User: The target is a STAS domain-containing protein from Nonomuraea: MLPFTLSCQHLPGGAVISVVGDVDATTSAHLDAYIAQLRRAPGDHLVFNLQKMPFLDSSGLNVLLNARKLAHQHGGEIHLANIQPAPARMLQITGVGQFLPLYDTLGHAITAMLAFARPRPPAAPETRGDVSV

The starting antibody Fv, numbered sequentially along its heavy (H:) and light (L:) chains, is: VH: DVQLQESGPSLVKPSQTLSLTCSVTGDSIADGVWSWIRKFPGNRLEYMGYVSYILGTGYNPSLKSRISITRDTSKNQYYLDLNSVTTEDTATYYCANLGRGYWGQGTLVTVSA VL: DIVLTQSPATLSVTPGNSVSLSCRASQSVTPSLHWYQQKSHESPRLLIKFVSQLQSGIPSRFSGSGSGTDFTLSINSVETEDFGMYFCQQSYDRVGTFGGGTKLEIK

A model of the two together, with the target as the first chain:
């Protein structure tokens, strides 16, 4: 069992949250509090790097769903990267996976976050205002 | 193999309640999002609502005053009740679990005097 | 309520040619936009989830793209088995909505 550890990296329009260890009834409150403390704006996009999260139960699903709800109220989204087979199956069985976008790599999730945070240009010049990752 | 099968009346009179059952075999309805979706003449699909342990129950706002979706996990069945039907409720009714990709074969319900 | 508008309503194509089907949302739903196929006398089948993610078992001639409010399903080199109805569906809301559909038929 990996020790439960959280870290984040802030980006324009959101943050990347790396989760190490199990997300279950004993750790989900810590994750929930961590998200609340790191969020700079309620519409921030949150990218979860789940490469080192081997387990997810219903308490963890509720934390992710609540984070999604707040983001949606303000035009943001949450993104899940590098999900392992057991948590992925939990999303499939519960039906929650139809609401939480999954990405093969952290890079794909960050690219999507940056693309989704930009308004579609109406014919503007090709000057970009985003920050490279 | 997972199978969803709709059952109920094929003809209902206006102002009555349409009641349908979805019987699920090969998987448990205790988990997941279990939905009712209907297809009108002319091929338009309408998501009617769902029942789920994790997400609760949700209804299409256009149907909210007339619809009830419930489940009985001991029978592995979930149900649609649609009150005060009119001829505009004539459709093929599907039970579905979109997250798992499961659909019933559909049942045509005609609302006619 | 999020309205999904599909165009064209009917698209006639000769097998072997490529097509693009449009879905426009009344508000941004990215990335929660999915594509379904329904053939005559069959139940709908998921083709593409989350704009561009091809469902397991679906041929690679199907692809999806788009962002914000504008989404496209592309079929490269249409085969005779591809004729039928195509629907977009959004899961931005828990009770999502379907588009009006595009009928793909043989020219």
């Amino acid at each position: 069992m990996l020790p439960f550890t959280l870290s984040c990296q802030h980006l324009p329009g959101g943050a990347v949250i790396s989760v190490v260890g199990d997300v279950d009834a004993t750790t989900s409150a810590h994750l929930d509090a961590y998200i609340a403390q790191l969020r700079r704006a309620p519409g921030d996009h949150l990218v979860f790097n789940l490469q080192k999260m081997p387990f997810l139960d219903s308490s963890g699903l509720n934390v992710l769903l609540n984070a999604r709800k707040l983001a949606h109220q303000h035009g943001g989204e949450i993104h899940l990267a590098n999900i392992q087979p057991a948590p992925a199956r939990m999303l499939q069985i519960t039906g929650v996976g139809q609401f939480l976008p999954l990405y093969d790599t952290l890079g794909h999730a960050i690219t999507a976050m940056l693309a989704f945070a930009r308004p579609r240009p109406p014919a503007a010049p090709e000057t970009r205002g985003d920050v490279s990752v | 193999d997972v199978q969803l099968q709709e059952s109920g009346p094929s003809l209902v009179k206006p102002s009555q309640t349409l009641s349908l059952t979805c019987s699920v075999t090969g998987d448990s309805i205790a988990d997941g999002v279990w939905s009712w979706i209907r297809k009108f003449p002319g091929n338009r699909l309408e998501y009617m609502g769902y029942v789920s342990y994790i997400l609760g129950t949700g209804y299409n706002p256009s149907l909210k005053s007339r619809i009830s979706i419930t489940r009985d996990t001991s029978k592995n069945q979930y149900y649609l009740d649609l009150n005060s039907v009119t001829t505009e409720d004539t459709a093929t009714y599907y039970c579905a679990n979109l997250g798992r990709g499961y659909w019933g074969q559909g049942t045509l319900v005609t609302v006619s005097a | 309520d999020i309205v999904l508008t599909q165009s064209p309503a009917t698209l006639s194509v000769t097998p072997g040619n490529s097509v693009s089907l449009s879905c426009r949302a009344s508000q941004s739903v990215t990335p929660s936009l999915h594509w379904y196929q329904q053939k005559s006398h069959e139940s709908p089948r998921l083709l593409i989830k989350f704009v561009s993610q091809l469902q397991s078992g679906i041929p690679s001639r199907f692809s999806g793209s788009g962002s914000g409010t504008d989404f496209t399903l592309s079929i490269n080199s249409v085969e005779t088995e591809d004729f039928g109805m195509y629907f977009c569906q959004q899961s931005y809301d828990r009770v999502g909505t379907f588009g009006g559909g595009t009928k793909l038929e043989i020219k």

Model: All structures and binding effects here come from computer prediction, not from experiments.

User: The first round is H:G99N + L:F50Y + L:Y92H. H:G99 grazes the target's Q98, L:F50 lies against its Q98 to P101 stretch, and L:Y92 hydrogen-bonds with R68 and H72. Is this better, worse or the same?

Model: Much worse, by prediction. No reliable pose emerges, so the cause cannot be traced to one swap.

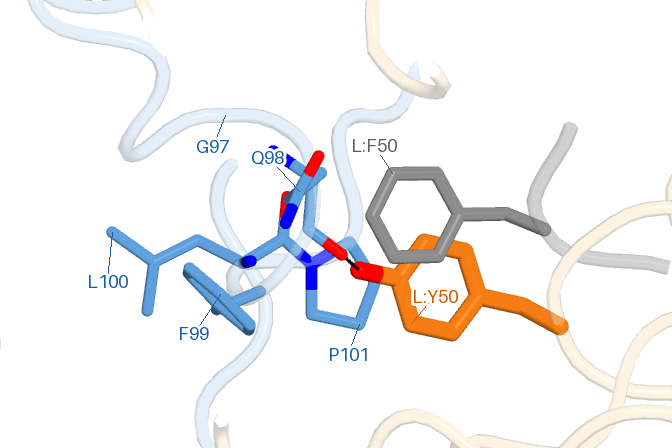
L:F50Y beside target G97 to P101, with the old side chain gray, the new one orange and target residues blue. Each close-up shows one of several predicted models, with close polar atoms joined by dashes; only those that persist from model to model count as bonds in the text.

User: Tighter or looser after L:F50G + L:R94K? L:F50 covers Q98 to P101, while L:R94 only brushes the target's F99.

Model: Far looser, as modelled. L:K94 meets F99, but L:G50 has no lasting contact and the pose shifts. Losing the ring plausibly leaves that largely nonpolar stretch uncovered, though neither swap appears alone.

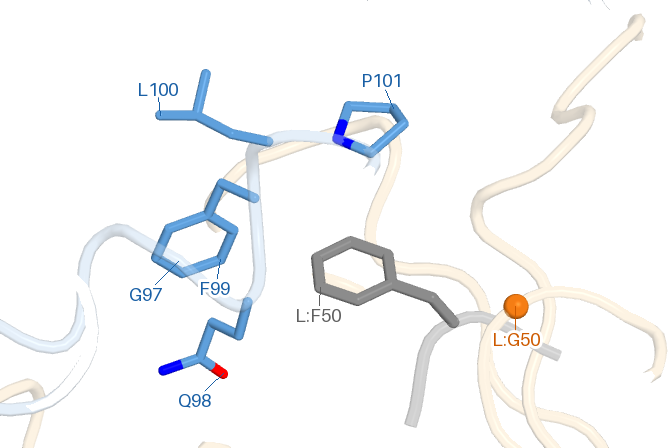
L:F50G beside target G97 to P101.

User: L:T30 rests on the target's F116, and L:S91 touches F99 and hydrogen-bonds with R68 and Q98. True or false: L:T30N + L:S91Y would favor binding.

Model: False; it is predicted to disfavor binding strongly. The pose becomes uncertain. Tyrosine may be too bulky for the serine's niche, but the asparagine could also matter.

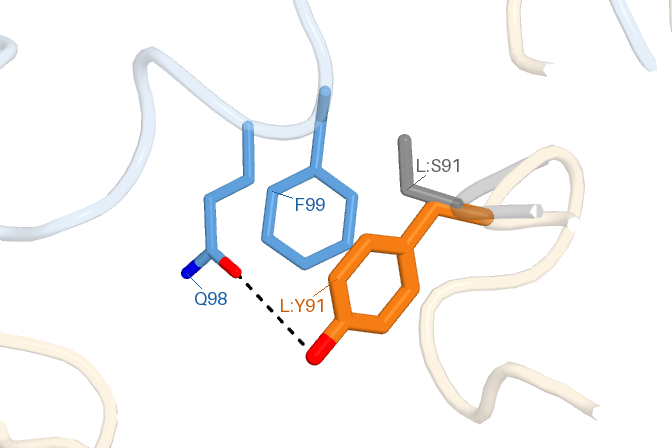
L:S91Y with target Q98 and F99.

User: L:P31 touches E77, P101 and F116, and L:R94 skims F99. My colleague thinks L:P31L + L:R94F binds more poorly. Is that so?

Model: No, it is predicted to bind more strongly, and becomes the parent. L:F94 in CDR-L3 settles against L65 and F99, L:L31 keeps F116, and L:T30 gains a hydrogen bond to E77. An aromatic ring probably suits that greasy patch better than arginine, though the credit belongs to the pair.

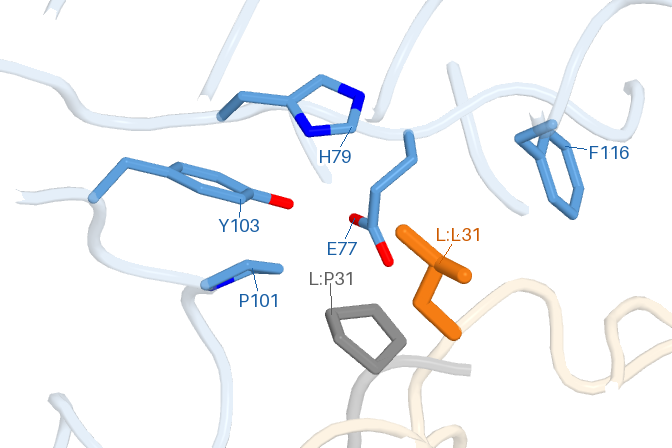
L:P31L among target E77, H79, P101, Y103 and F116.

User: How does H:L55G + L:S32V compare with this parent? H:L55 sits against L65 and F99, and L:S32 lightly touches R68, H72 and E77.

Model: The prediction is much worse, with no dependable pose. Glycine may strip away hydrophobic contact, and valine may fit poorly among polar neighbors.

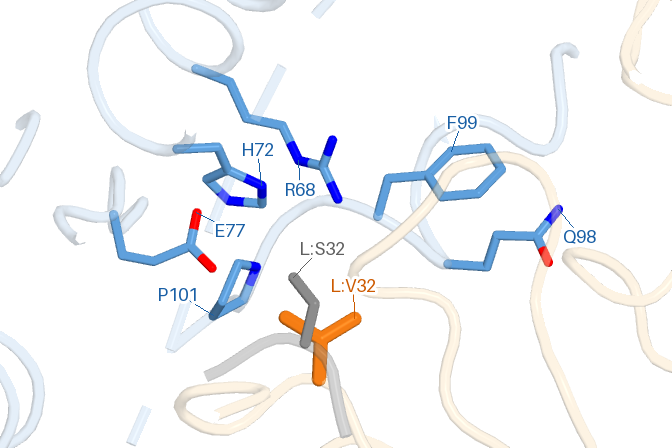
L:S32V near target R68, H72, E77 and F99.

User: Tighter or looser with H:G32D + H:L55I + L:Y92D? H:G32 bonds backbone to backbone with I93, H:L55 touches L65 and F99, and L:Y92 holds R68 and H72.

Model: Neither, really, in the prediction, so the parent stays. H:D32 keeps the I93 bond, H:I55 meets V96 and F99, and L:D92 still bonds with R68 and H72, although L:S91 loses its Q98 bond. Bonds made through the binder's backbone can survive a side-chain change, which may explain the tolerance.

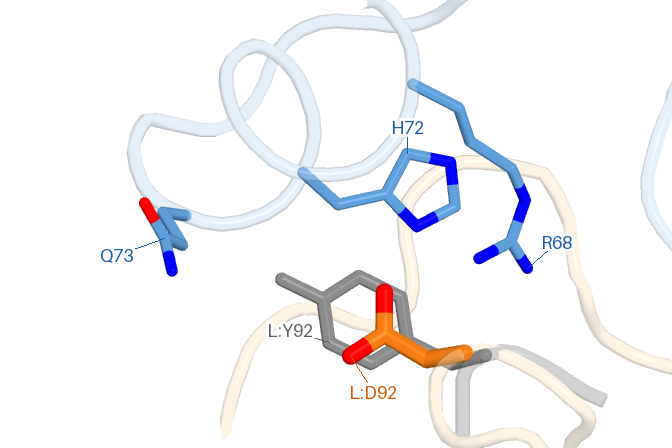
L:Y92D with target R68, H72 and Q73.

User: True or false: H:L55E + H:L98I would favor binding. H:L55 leans on L65 and F99, and H:L98 grazes Q98.

Model: False; computed binding is far weaker. H:I98 still grazes Q98, while H:E55 only skims L65 and loses F99. A charge on this hydrophobic patch is the likely problem, though it is not isolated.

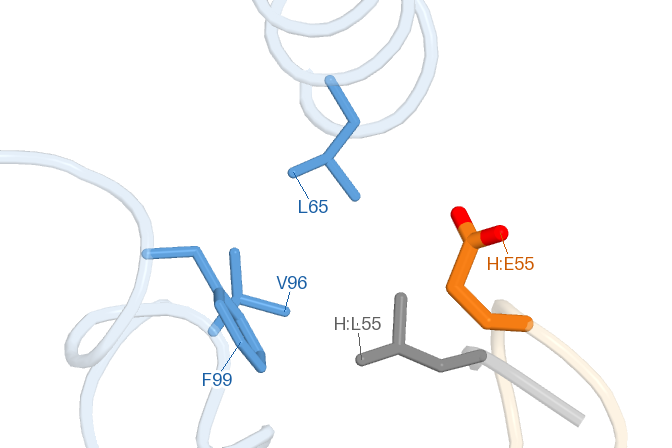
H:L55E facing target L65, V96 and F99.

User: Does H:V33A + H:L55F bind more poorly, as my colleague expects? H:V33 rests on G95, and H:L55 on L65 and F99.

Model: No, predicted binding is comparable. H:F55 covers G95, V96 and F99, but H:A33 makes only faint contact and the bond from H:G32 to I93 disappears. Gains and losses may cancel.

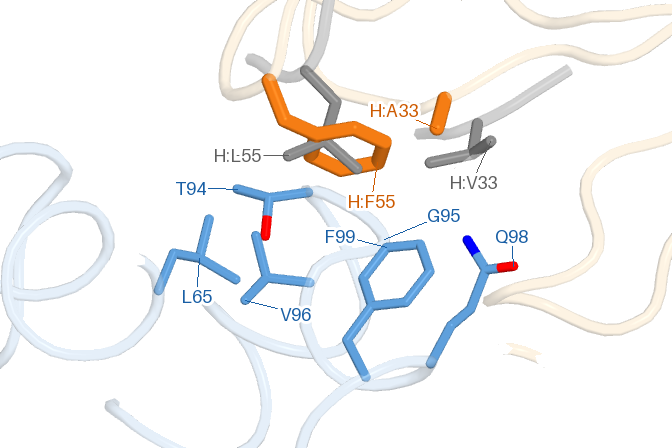
H:L55F and H:V33A near target L65, T94 to V96, Q98 and F99.

User: Is H:D31N + L:F94Y better, worse or the same? H:D31 touches I93, and L:F94 touches L65 and F99.

Model: About the same, as computed. H:N31 keeps I93, and L:Y94 keeps F99 without L65. Both swaps roughly preserve shape, which may be what counts.

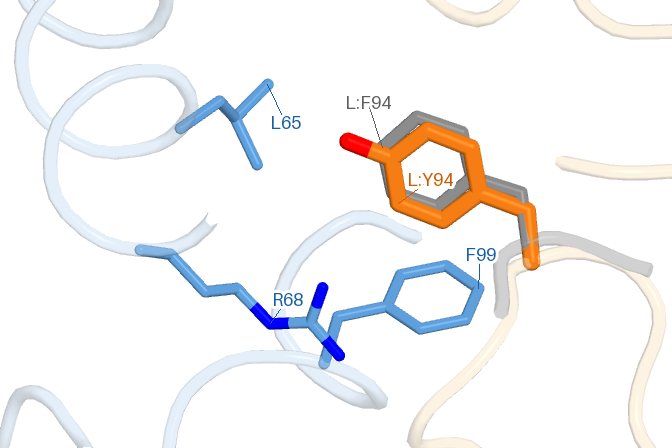
L:F94Y with target L65, R68 and F99.

User: H:V33 lies on G95, and H:G99 just reaches Q98. Tighter or looser after H:V33D + H:G99Y?

Model: Neither, by prediction. H:D33 hydrogen-bonds to Q98, and H:Y99 spreads over Q92, G95, G97 and Q98. H:G32 again loses its I93 bond, perhaps offsetting the added contact.

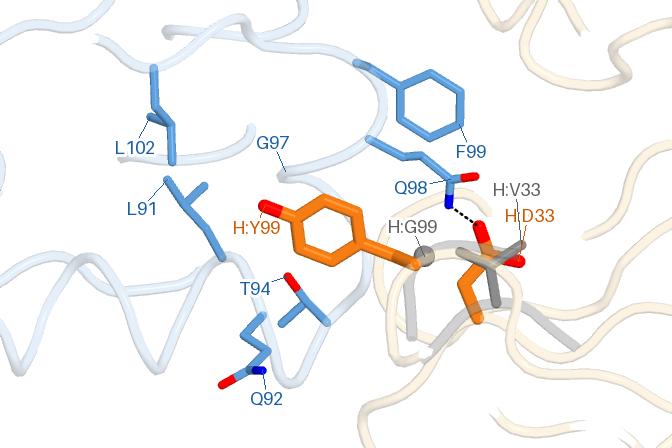
H:G99Y and H:V33D near target Q92, T94, G97 and Q98.

User: H:D31 contacts I93, and H:I54 contacts T94. True or false: H:D31E + H:I54F would favor binding.

Model: True, according to the prediction, and this is the new parent. H:E31 keeps I93, while H:F54 in CDR-H2 reaches S58, L61, L65, T94 and V96. H:L55 also picks up V96. The larger ring plausibly fills a hydrophobic surface between helices, though the glutamate may contribute.

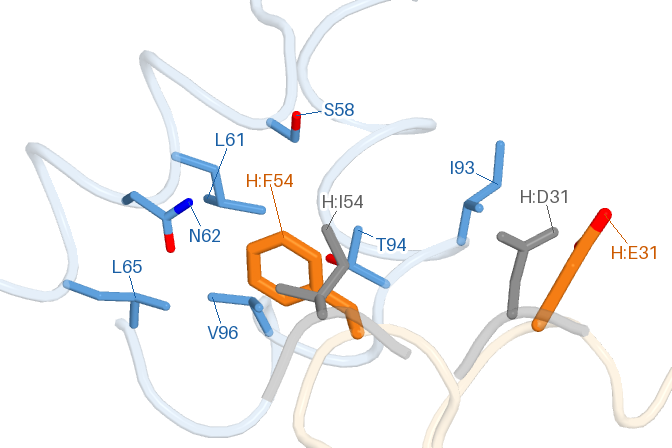
H:I54F and H:D31E with target S58, L61, L65, I93, T94 and V96.

User: Neither H:I29 nor H:Y53 touches the target consistently. Is my colleague right that H:I29V + H:Y53N binds more poorly?

Model: No, modelled binding is comparable. The replacements make no stable contact either, which probably explains it.

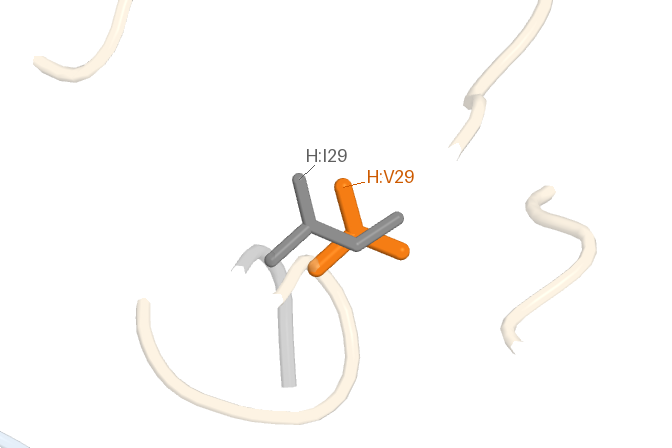
H:I29V, with no target residue close enough to draw.

User: Better, worse or the same for L:S32Y + L:Y92W? L:S32 brushes R68, H72 and E77, and L:Y92 bonds with R68 and H72.

Model: Worse, as predicted. L:Y32 adds hydrogen bonds to R68, E77 and F99, but L:W92 loses the H72 bond and L:F50 loses F99. The larger rings may crowd out existing contacts.

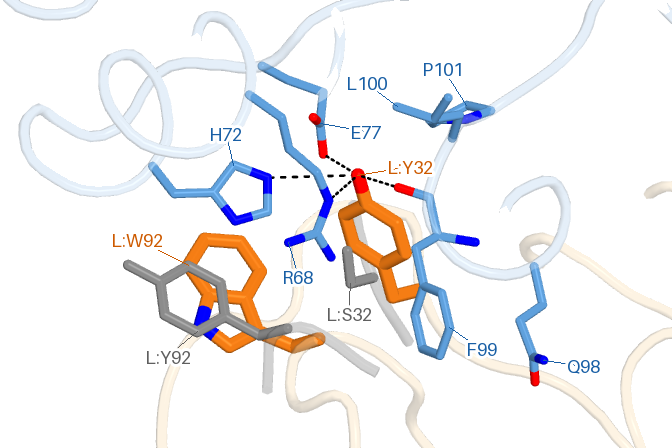
L:S32Y and L:Y92W among target R68, H72, E77 and Q98 to P101.

User: Tighter or looser after H:G32L + L:T30F? H:G32 has its backbone bond to I93, and L:T30 bonds to E77 and touches F116.

Model: Much looser, in the model. H:L32 keeps its bond, and L:F30 touches H45, G75, G76, E77 and F116 but cannot hydrogen-bond to E77. That loss may matter, though the contacts hardly explain so large a drop.

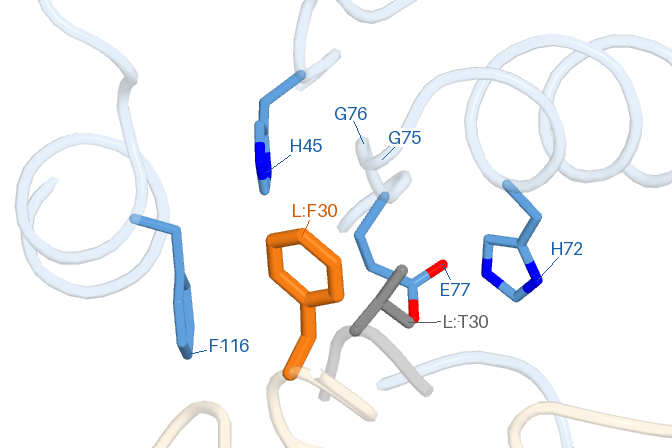
L:T30F near target H45, G75 to E77 and F116.

User: True or false: H:R100Q + L:T30Y would favor binding. H:R100 lies against Q92, and L:T30 holds E77 and F116.

Model: False; it is expected to disfavor binding. H:Q100 hydrogen-bonds to Q92, but L:Y30 touches E77 without bonding, and L:Y92 loses its H72 bond. Again, a ring may be a poor substitute for threonine's small hydroxyl-bearing side chain.

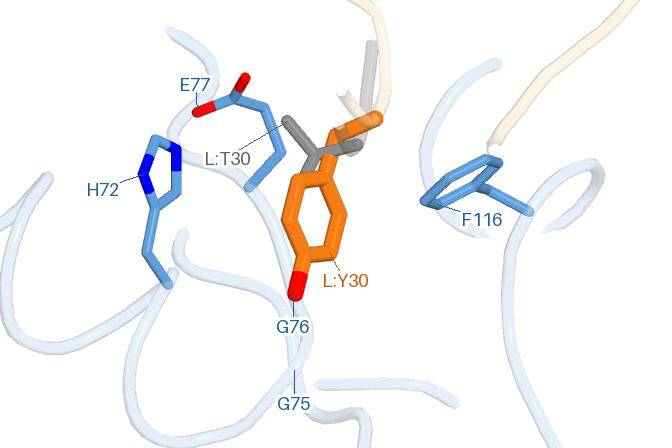
L:T30Y near target H72, G75 to E77 and F116.

User: My colleague suspects H:T57P + L:L31V + L:D93E binds more poorly. H:T57 has no regular contact, L:L31 now only skims E77, H79 and Y103, and L:D93 grazes F99. Your opinion?

Model: No, it is predicted to bind more strongly, and becomes the parent. L:V31 nestles against P101 and F116, while L:T30 releases F116. H:P57 makes no lasting contact, and L:E93 still grazes F99. Valine may fit more snugly, or proline may stiffen CDR-H2; their contributions cannot be separated.

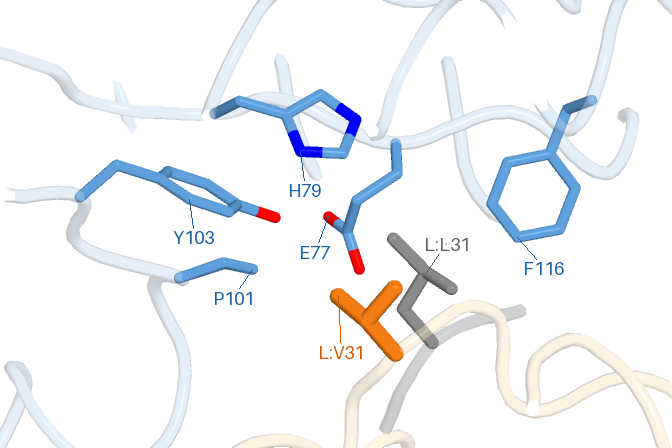
L:L31V among target E77, H79, P101, Y103 and F116.

User: Which design is best overall?

Model: That last parent, with a confidently modelled interface and far better predicted binding than the start. It carries H:D31E + H:I54F + H:T57P + L:P31V + L:D93E + L:R94F: VH: DVQLQESGPSLVKPSQTLSLTCSVTGDSIAEGVWSWIRKFPGNRLEYMGYVSYFLGPGYNPSLKSRISITRDTSKNQYYLDLNSVTTEDTATYYCANLGRGYWGQGTLVTVSA VL: DIVLTQSPATLSVTPGNSVSLSCRASQSVTVSLHWYQQKSHESPRLLIKFVSQLQSGIPSRFSGSGSGTDFTLSINSVETEDFGMYFCQQSYEFVGTFGGGTKLEIK

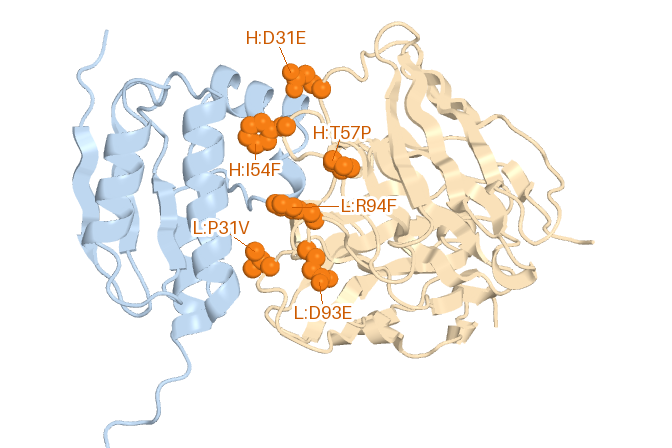
The final complex, target pale blue and binder pale orange, with side chains that differ from the start as orange spheres.

User: What does this target want from a binder?

Model: The predictions favor hydrophobic cover for the target's L61, L65, V96 and F99: an aromatic at H:54 and L:94, and leucine, isoleucine or phenylalanine at H:55. They also favor phenylalanine at L:50 over Q98 to P101, and a compact nonpolar L:31 against P101 and F116.

Around that core, the favored designs keep hydrogen bonds from L:T30 to E77, L:S91 to R68 and Q98, L:Y92 to R68 and H72, L:Q53 to L102, and H:G32 to I93.

Since swaps always come in groups, the warnings are inferences: avoid glycine or glutamate at H:55, replacing L:F50, and bulkier residues at L:30, L:32 or L:91. Extra contacts alone do not ensure better predicted binding, especially when they displace existing hydrogen bonds.